# Nanobody designs against a Lasiodiplodia AA1-like protein

The target was an AA1-like domain-containing protein from the fungus Lasiodiplodia, possibly just one domain of it. Its site combined a largely hydrophobic strand and adjoining loop with further loops bearing aromatic and acidic side chains.

Target: MKFITAAAATAAAALLNAAAALAPPTPSSDPSVVATYLIQDFLIGFVDNVVSFKVGMINGETAAECSTSGSAVVSNQSYTCNNSYFSFTLDTDELPFNLTLRENWDQGPIAGSTLIFYHSQNVVIQLRYVE

Starting nanobody: QVQLQESGGGLVQAGGSLRLSCAASGSISSIDFLDWDRQAPGKQRELVATITGDGKPLYADSVKGRFTISRDNAKNTVYLQMNSLKPEDTAVYYCNALFPRGRRGYDDYWGQGTQVTVSS

Co-folded model of the target and the binder:
Amino acid sequence: MKFITAAAATAAAALLNAAAALAPPTPSSDPSVVATYLIQDFLIGFVDNVVSFKVGMINGETAAECSTSGSAVVSNQSYTCNNSYFSFTLDTDELPFNLTLRENWDQGPIAGSTLIFYHSQNVVIQLRYVE
Amino acid sequence: QVQLQESGGGLVQAGGSLRLSCAASGSISSIDFLDWDRQAPGKQRELVATITGDGKPLYADSVKGRFTISRDNAKNTVYLQMNSLKPEDTAVYYCNALFPRGRRGYDDYWGQGTQVTVSS
Repeated sequence: MKFITAAAATAAAALLNAAAALAPPTPSSDPSVVATYLIQDFLIGFVDNVVSFKVGMINGETAAECSTSGSAVVSNQSYTCNNSYFSFTLDTDELPFNLTLRENWDQGPIAGSTLIFYHSQNVVIQLRYVE
Repeated sequence: QVQLQESGGGLVQAGGSLRLSCAASGSISSIDFLDWDRQAPGKQRELVATITGDGKPLYADSVKGRFTISRDNAKNTVYLQMNSLKPEDTAVYYCNALFPRGRRGYDDYWGQGTQVTVSS
């Protein structure tokens, strides 16, 4: 990949974490985390009403491709990915946007959220069992 | 292709107001994000506000409630109304337009910048 985007935990200041783009997150040691994915190639368009991204595994494989088109994203509405085990919601009411990913897991559904900007490349998301 | 030209910067006392304009050389109706960014000397450029292609304004926390972004598609112009200005708002303010380029990200275009200086 020729383009590296820093992931920021704080609002709007993506450039404040430029050094973090060189140190990708390690797998979590938190025992409540069931799965760790990368949100890749995040794209959102409000003129064409599109959202797309990939759910990347740490080993480099793609677990799902998620997209919507034709209608504006509704912040509390769930959208199913190409892999029906995955679905997402996207809250666009504030920046950064809040992406929630849900996965049907063998022992129950898991979910997690991350803050994301328009055109972010590699954003870590950690999923935990839903209560 | 779109060219952007900022105007409206200047020197103002703290607590004062300024209105920045960004004039585009072509239609802005297809632009997904029209941003105002700023860069203070020795600091990294930061997003201040954006207005989406469907007209939704979004703001950085540091300016929320004080700045208002708007767009006039008939005039191909984006505005930033800046109220209750503080010395820490001193920066060069840039207009930026982002177009989606299929699924490969965005093409972006930048203006030359306009200086805003807020004195105490």

Every structure and outcome here was computed, and none rests on a binding measurement. Residues are numbered sequentially along each chain, without an antibody numbering scheme. Replacements were always in the binder, and each design was built on and compared with the reference, the best design up to that point.

## The aromatic patch and its rim

Design 1 combined F33S and D35W in CDR1 with L98D in CDR3, and it underperformed in silico. Binder F33 had packed against target I44, F46, F97 and Y118, while binder D35 hydrogen-bonded to that tyrosine and L98 leaned on it. No reliable pose emerged, plausibly because all three supports for Y118 changed together.

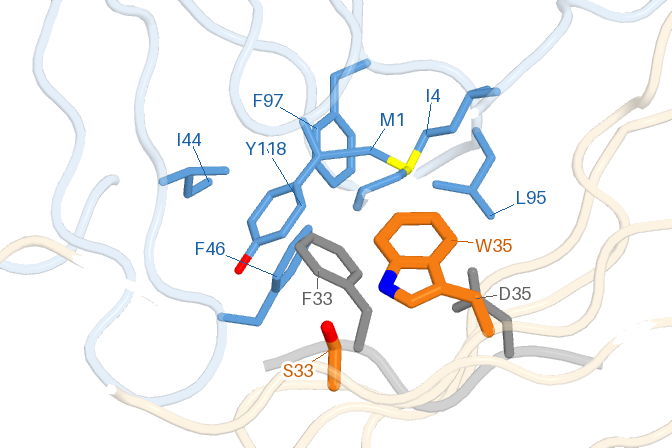
F33S and D35W near target I44, F46, F97 and Y118, with old side chains gray, new ones orange and target residues blue. Throughout, dashed lines are the polar contacts of just the one model drawn; the text counts only contacts that most of the models share.

Design 2, with K56Y in CDR2 and G102F in CDR3, scored far below the reference. The lysine had hydrogen-bonded to target T92, including its backbone, and the glycine had only grazed target L43. Either new ring may have been hard to accommodate, but the placement was too uncertain to tell.

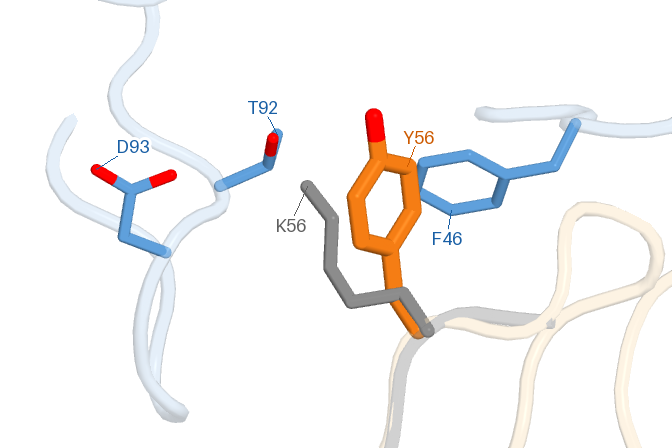
K56Y laid onto the reference pose, with target F46, T92 and D93.

With D32I in CDR1 and T52Y in CDR2, design 3 was predicted to bind much more weakly. Binder D32 had packed on target G45 and V47 and hydrogen-bonded to the backbone of F46 and V47, which an isoleucine side chain cannot do. Tyrosine also added bulk where binder T52 had met target F46. No dependable pose remained.

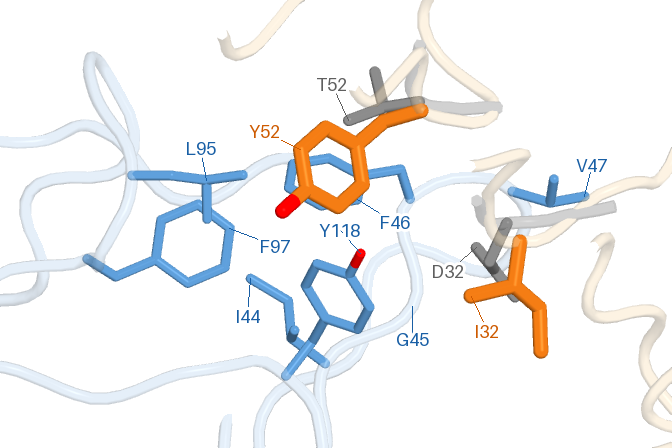
D32I and T52Y laid onto the reference pose, beside target G45, F46 and V47.

Design 4 paired D54G in CDR2 with Y106I in CDR3, and predicted binding was sharply reduced. The aspartate had rested on target F46. The tyrosine had packed on target L43, Y118 and H119 and hydrogen-bonded to the I44 backbone. Losing its reach and hydroxyl might explain why the binder could not be placed confidently.

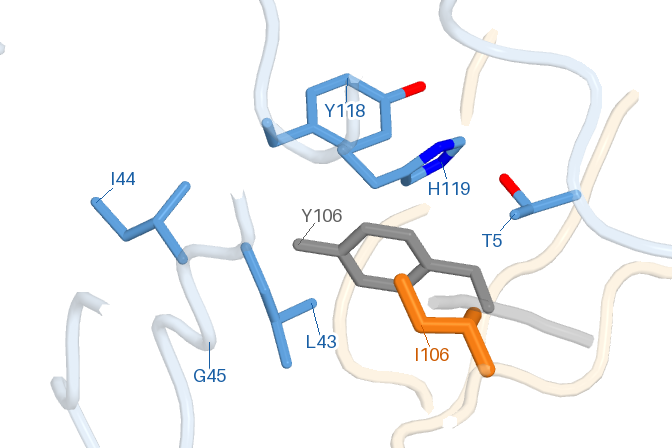
Y106I near target L43, I44, Y118 and H119.

Design 5 carried T52F and D54S, both in CDR2, and was expected to be a far weaker binder. Both original side chains had packed on target F46. The new pose was unreliable, but alongside design 3 it suggested limited room for a ring at binder position 52.

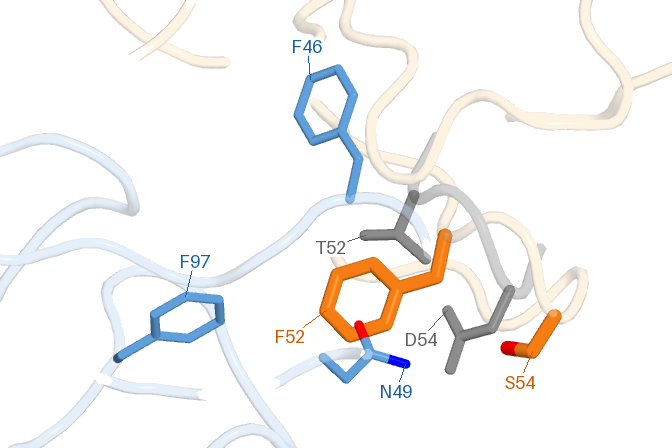
T52F and D54S with target F46, N49 and F97.

## The backbone edge and the adjacent strand

In design 6, D32L in CDR1 accompanied L58I in CDR2, and the pair underperformed badly in silico. Leucine could not keep the backbone hydrogen bonds of binder D32, and isoleucine shifted the branch point of a side chain that had covered target E94, L95 and F97. Either could have contributed to the uncertain docking.

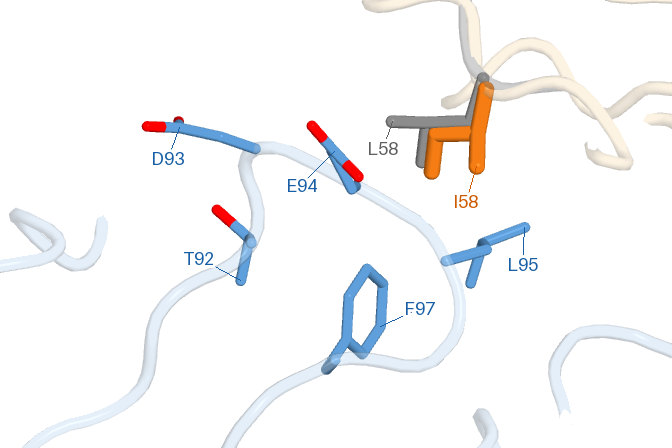
L58I laid onto the reference pose, near target E94, L95 and F97.

Design 7, bearing D32R in CDR1 and G105A in CDR3, scored well below the reference. The glycine had merely brushed target L43, so the charge reversal seemed the likelier cause: arginine is a hydrogen-bond donor, ill-suited to facing backbone NH groups. There was no trustworthy pose to check this against.

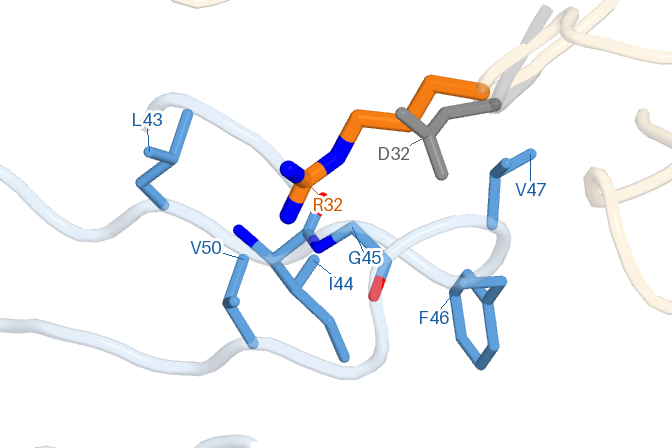
D32R laid onto the reference pose, beside target G45, F46 and V47.

Design 8 made two CDR3 replacements, L98F and P100V, and outperformed the reference in silico. Where the leucine had reached only target Y118, phenylalanine also packed on L43 and H119. Valine met target L43 and G45, whereas proline had made no steady contact. Binder L47, in the framework, gained packing on target L95.

This broader hydrophobic coverage apparently outweighed some costs. Binder Y106 gained a hydrogen bond to target H119 but lost its bond to I44 and its packing on Y118, and binder R104 approached the like-charged target K54. Both replacements entered the new reference.

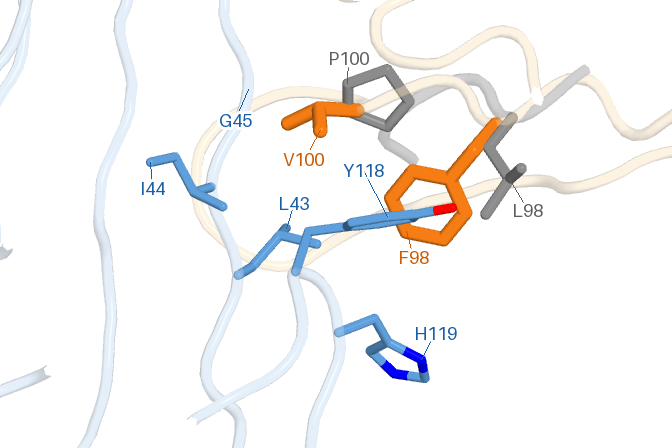
L98F and P100V with target L43, G45, Y118 and H119.

For design 9, with S29A and D32N in CDR1, predicted binding was greatly reduced. The serine had scarcely touched target V47. Asparagine keeps the shape of aspartate but not its charge, so the lack of a credible pose hinted that the target backbone at F46 and V47 favored a carboxylate.

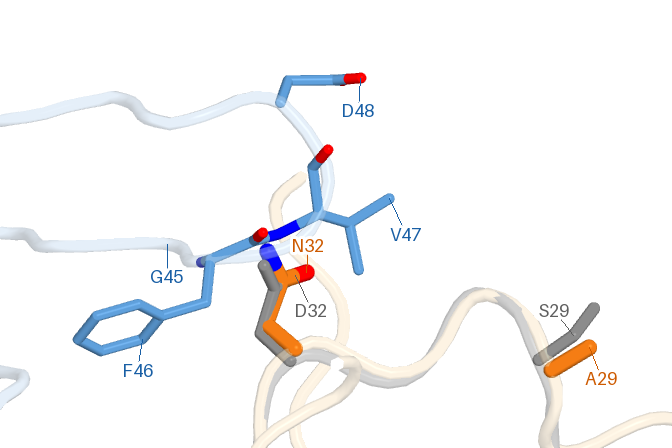
D32N and S29A laid onto the reference pose, near target F46, V47 and D48.

Design 10 introduced I31F and D35L in CDR1 and was predicted to bind far more weakly. The isoleucine had made only glancing contact with target V47, whereas the aspartate had hydrogen-bonded to target Y118. Leucine cannot supply that bond, a possible reason the complex became poorly defined.

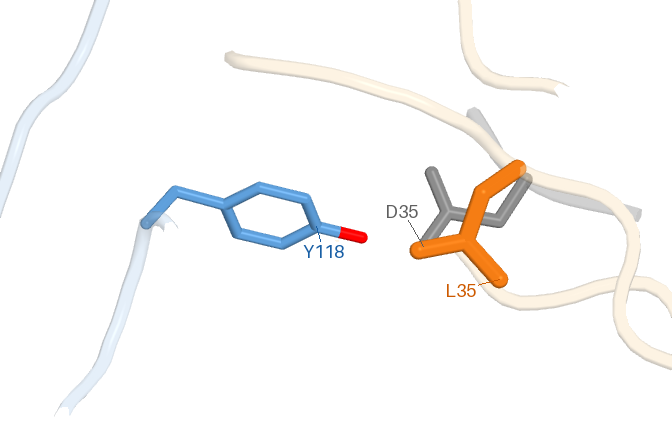
D35L laid onto the reference pose, beside target Y118.

## Around target Y118, F46 and T92

Design 11, combining K56L in CDR2 with F98M in CDR3, scored far below the reference. Leucine gave up the hydrogen bonds to target T92 and hardly touched it. Methionine kept target Y118 and H119 but lost L43. Binder F33 and L47 also lost their packing on target F97 and L95, respectively. These losses seemingly outweighed relief of the like-charge contact at target K54.

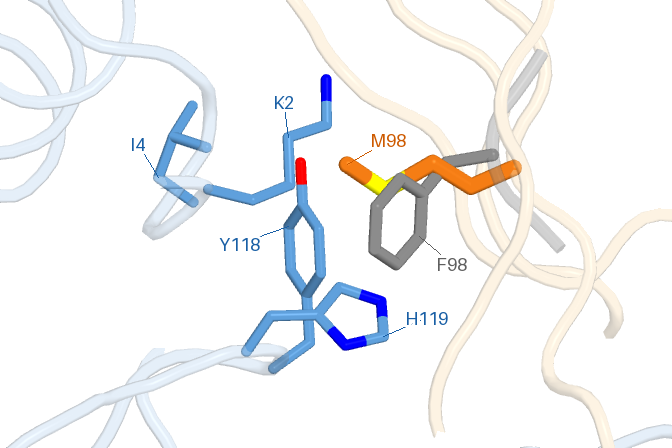
F98M with the old binder laid onto the new pose, near target Y118 and H119.

With F33Q in CDR1 and F98N and G102L in CDR3, design 12 was expected to be a much weaker binder. Polar amides displaced the two rings that had covered target L43, I44, F46, F97, Y118 and H119, probably leaving that surface poorly buried. The glycine had only skimmed target L43 and V50. No convincing pose was found.

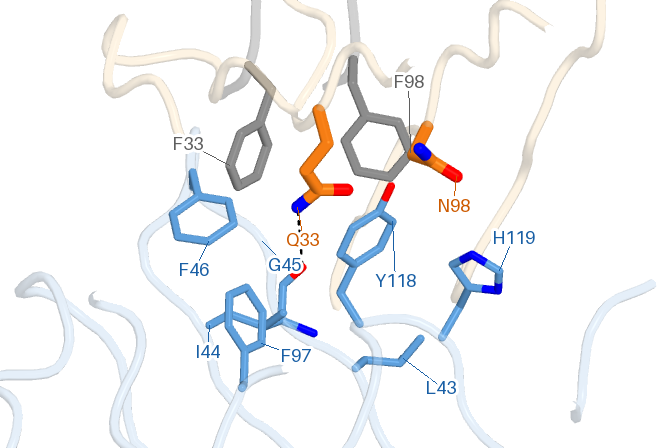
F33Q and F98N among target L43, I44, F46, F97 and Y118.

Design 13 joined I31A in CDR1 to D54N in CDR2, and predicted binding was improved. Alanine still grazed target V47, and asparagine still packed on target F46. Binder K56 traded its bond to the target T92 backbone for a salt bridge with D93. Removing a negative charge near this acidic loop may have helped, though the contacts did not clearly explain the gain. Both replacements were carried forward.

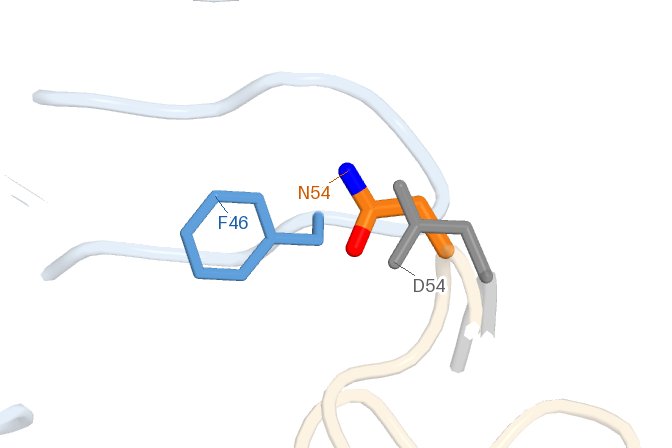
D54N beside target F46, with the old binder laid onto the new pose.

Design 14, with D32S in CDR1 and F98W in CDR3, underperformed severely in silico and could not be docked with confidence. Serine may have been too short to bond to the target backbone at F46 and V47, and tryptophan too large for the space by target L43, Y118 and H119.

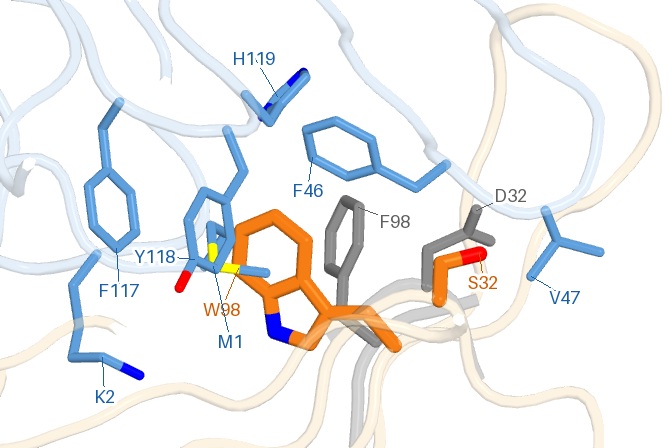
F98W and D32S laid onto the reference pose, with target F46, V47, Y118 and H119.

Design 15 brought together F33Y in CDR1 and L58Y and Y59L in CDR2, and was predicted to bind more tightly. Binder Y33 kept its packing on target I44, F46 and Y118, lost F97, and added a hydrogen bond to the I44 backbone. Binder Y58 retained target L95 and F97, reached E94 and bonded to the T92 backbone. Position 59 lost its faint contact with target L95.

The pose shifted: binder K56 returned from target D93 to the T92 backbone, binder R103 met target S52, and binder T50 lost its contacts with target L95 and Y118. The tyrosines plausibly helped by combining packing with backbone bonds, although neither was tested alone. All three replacements passed into the reference.

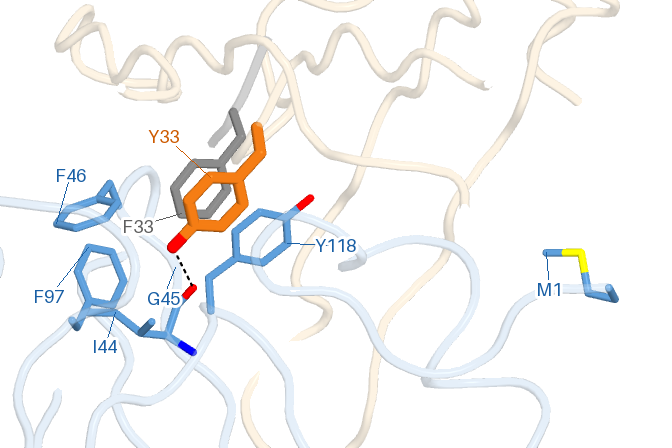
F33Y with target I44, F46, F97 and Y118.

Design 16 made Y33H in CDR1 and G102N in CDR3, and scored far below the reference. The smaller, more polar histidine probably could not match the tyrosine's packing and reach to the target I44 backbone. Losing the flexible glycine near target L43 and V50 may also have mattered, but the pose was too doubtful to say.

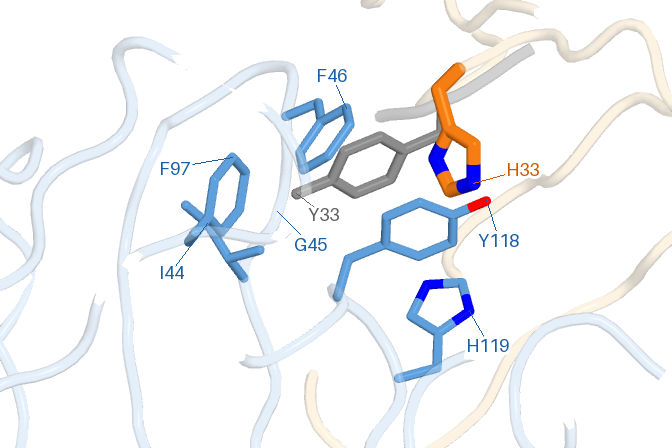
Y33H near target I44, F46, F97 and Y118.

## The whole interface

Design 15 was the best overall, carrying I31A, F33Y, D54N, L58Y, Y59L, L98F and P100V. It scored far above the starting nanobody, and its interface was predicted with confidence.

Final nanobody: QVQLQESGGGLVQAGGSLRLSCAASGSISSADYLDWDRQAPGKQRELVATITGNGKPYLADSVKGRFTISRDNAKNTVYLQMNSLKPEDTAVYYCNAFFVRGRRGYDDYWGQGTQVTVSS

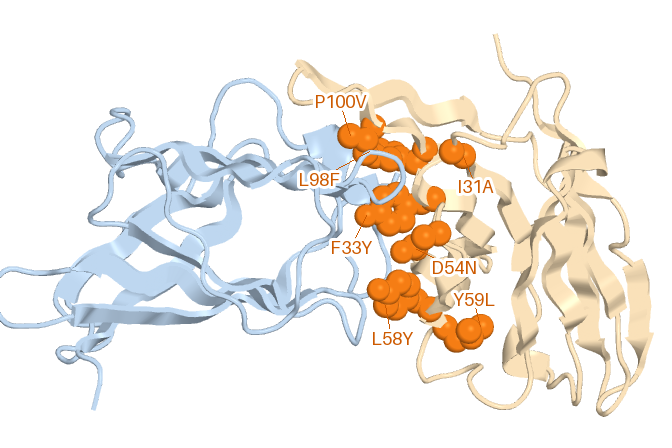
The final complex, with the target pale blue, the binder pale orange and side chains differing from the start as orange spheres.

The predictions favored covering the target's hydrophobic surface while hydrogen-bonding to its exposed backbone. Binder Y33 did both at target I44, and Y58 packed on target L95 and F97 while bonding to T92. Phenylalanine at binder position 98 and valine at 100 covered target L43, with the ring extending to Y118 and H119.

Polar anchors completed the interface: binder D32 at the target F46–V47 backbone, D35 at target Y118, K56 at target T92, framework K64 at target E94, and R103 at target S67 and S69. Compact T52 and N54 sat against target F46, and binder Y106 against target H119.

Because replacements were always grouped, individual effects remained inferences. With that caveat, the predictions favored keeping D32, D35, K56, Y106 and G102, and avoiding rings at position 52, smaller polar side chains at 33, and polar, flexible or oversized substitutes for phenylalanine at 98.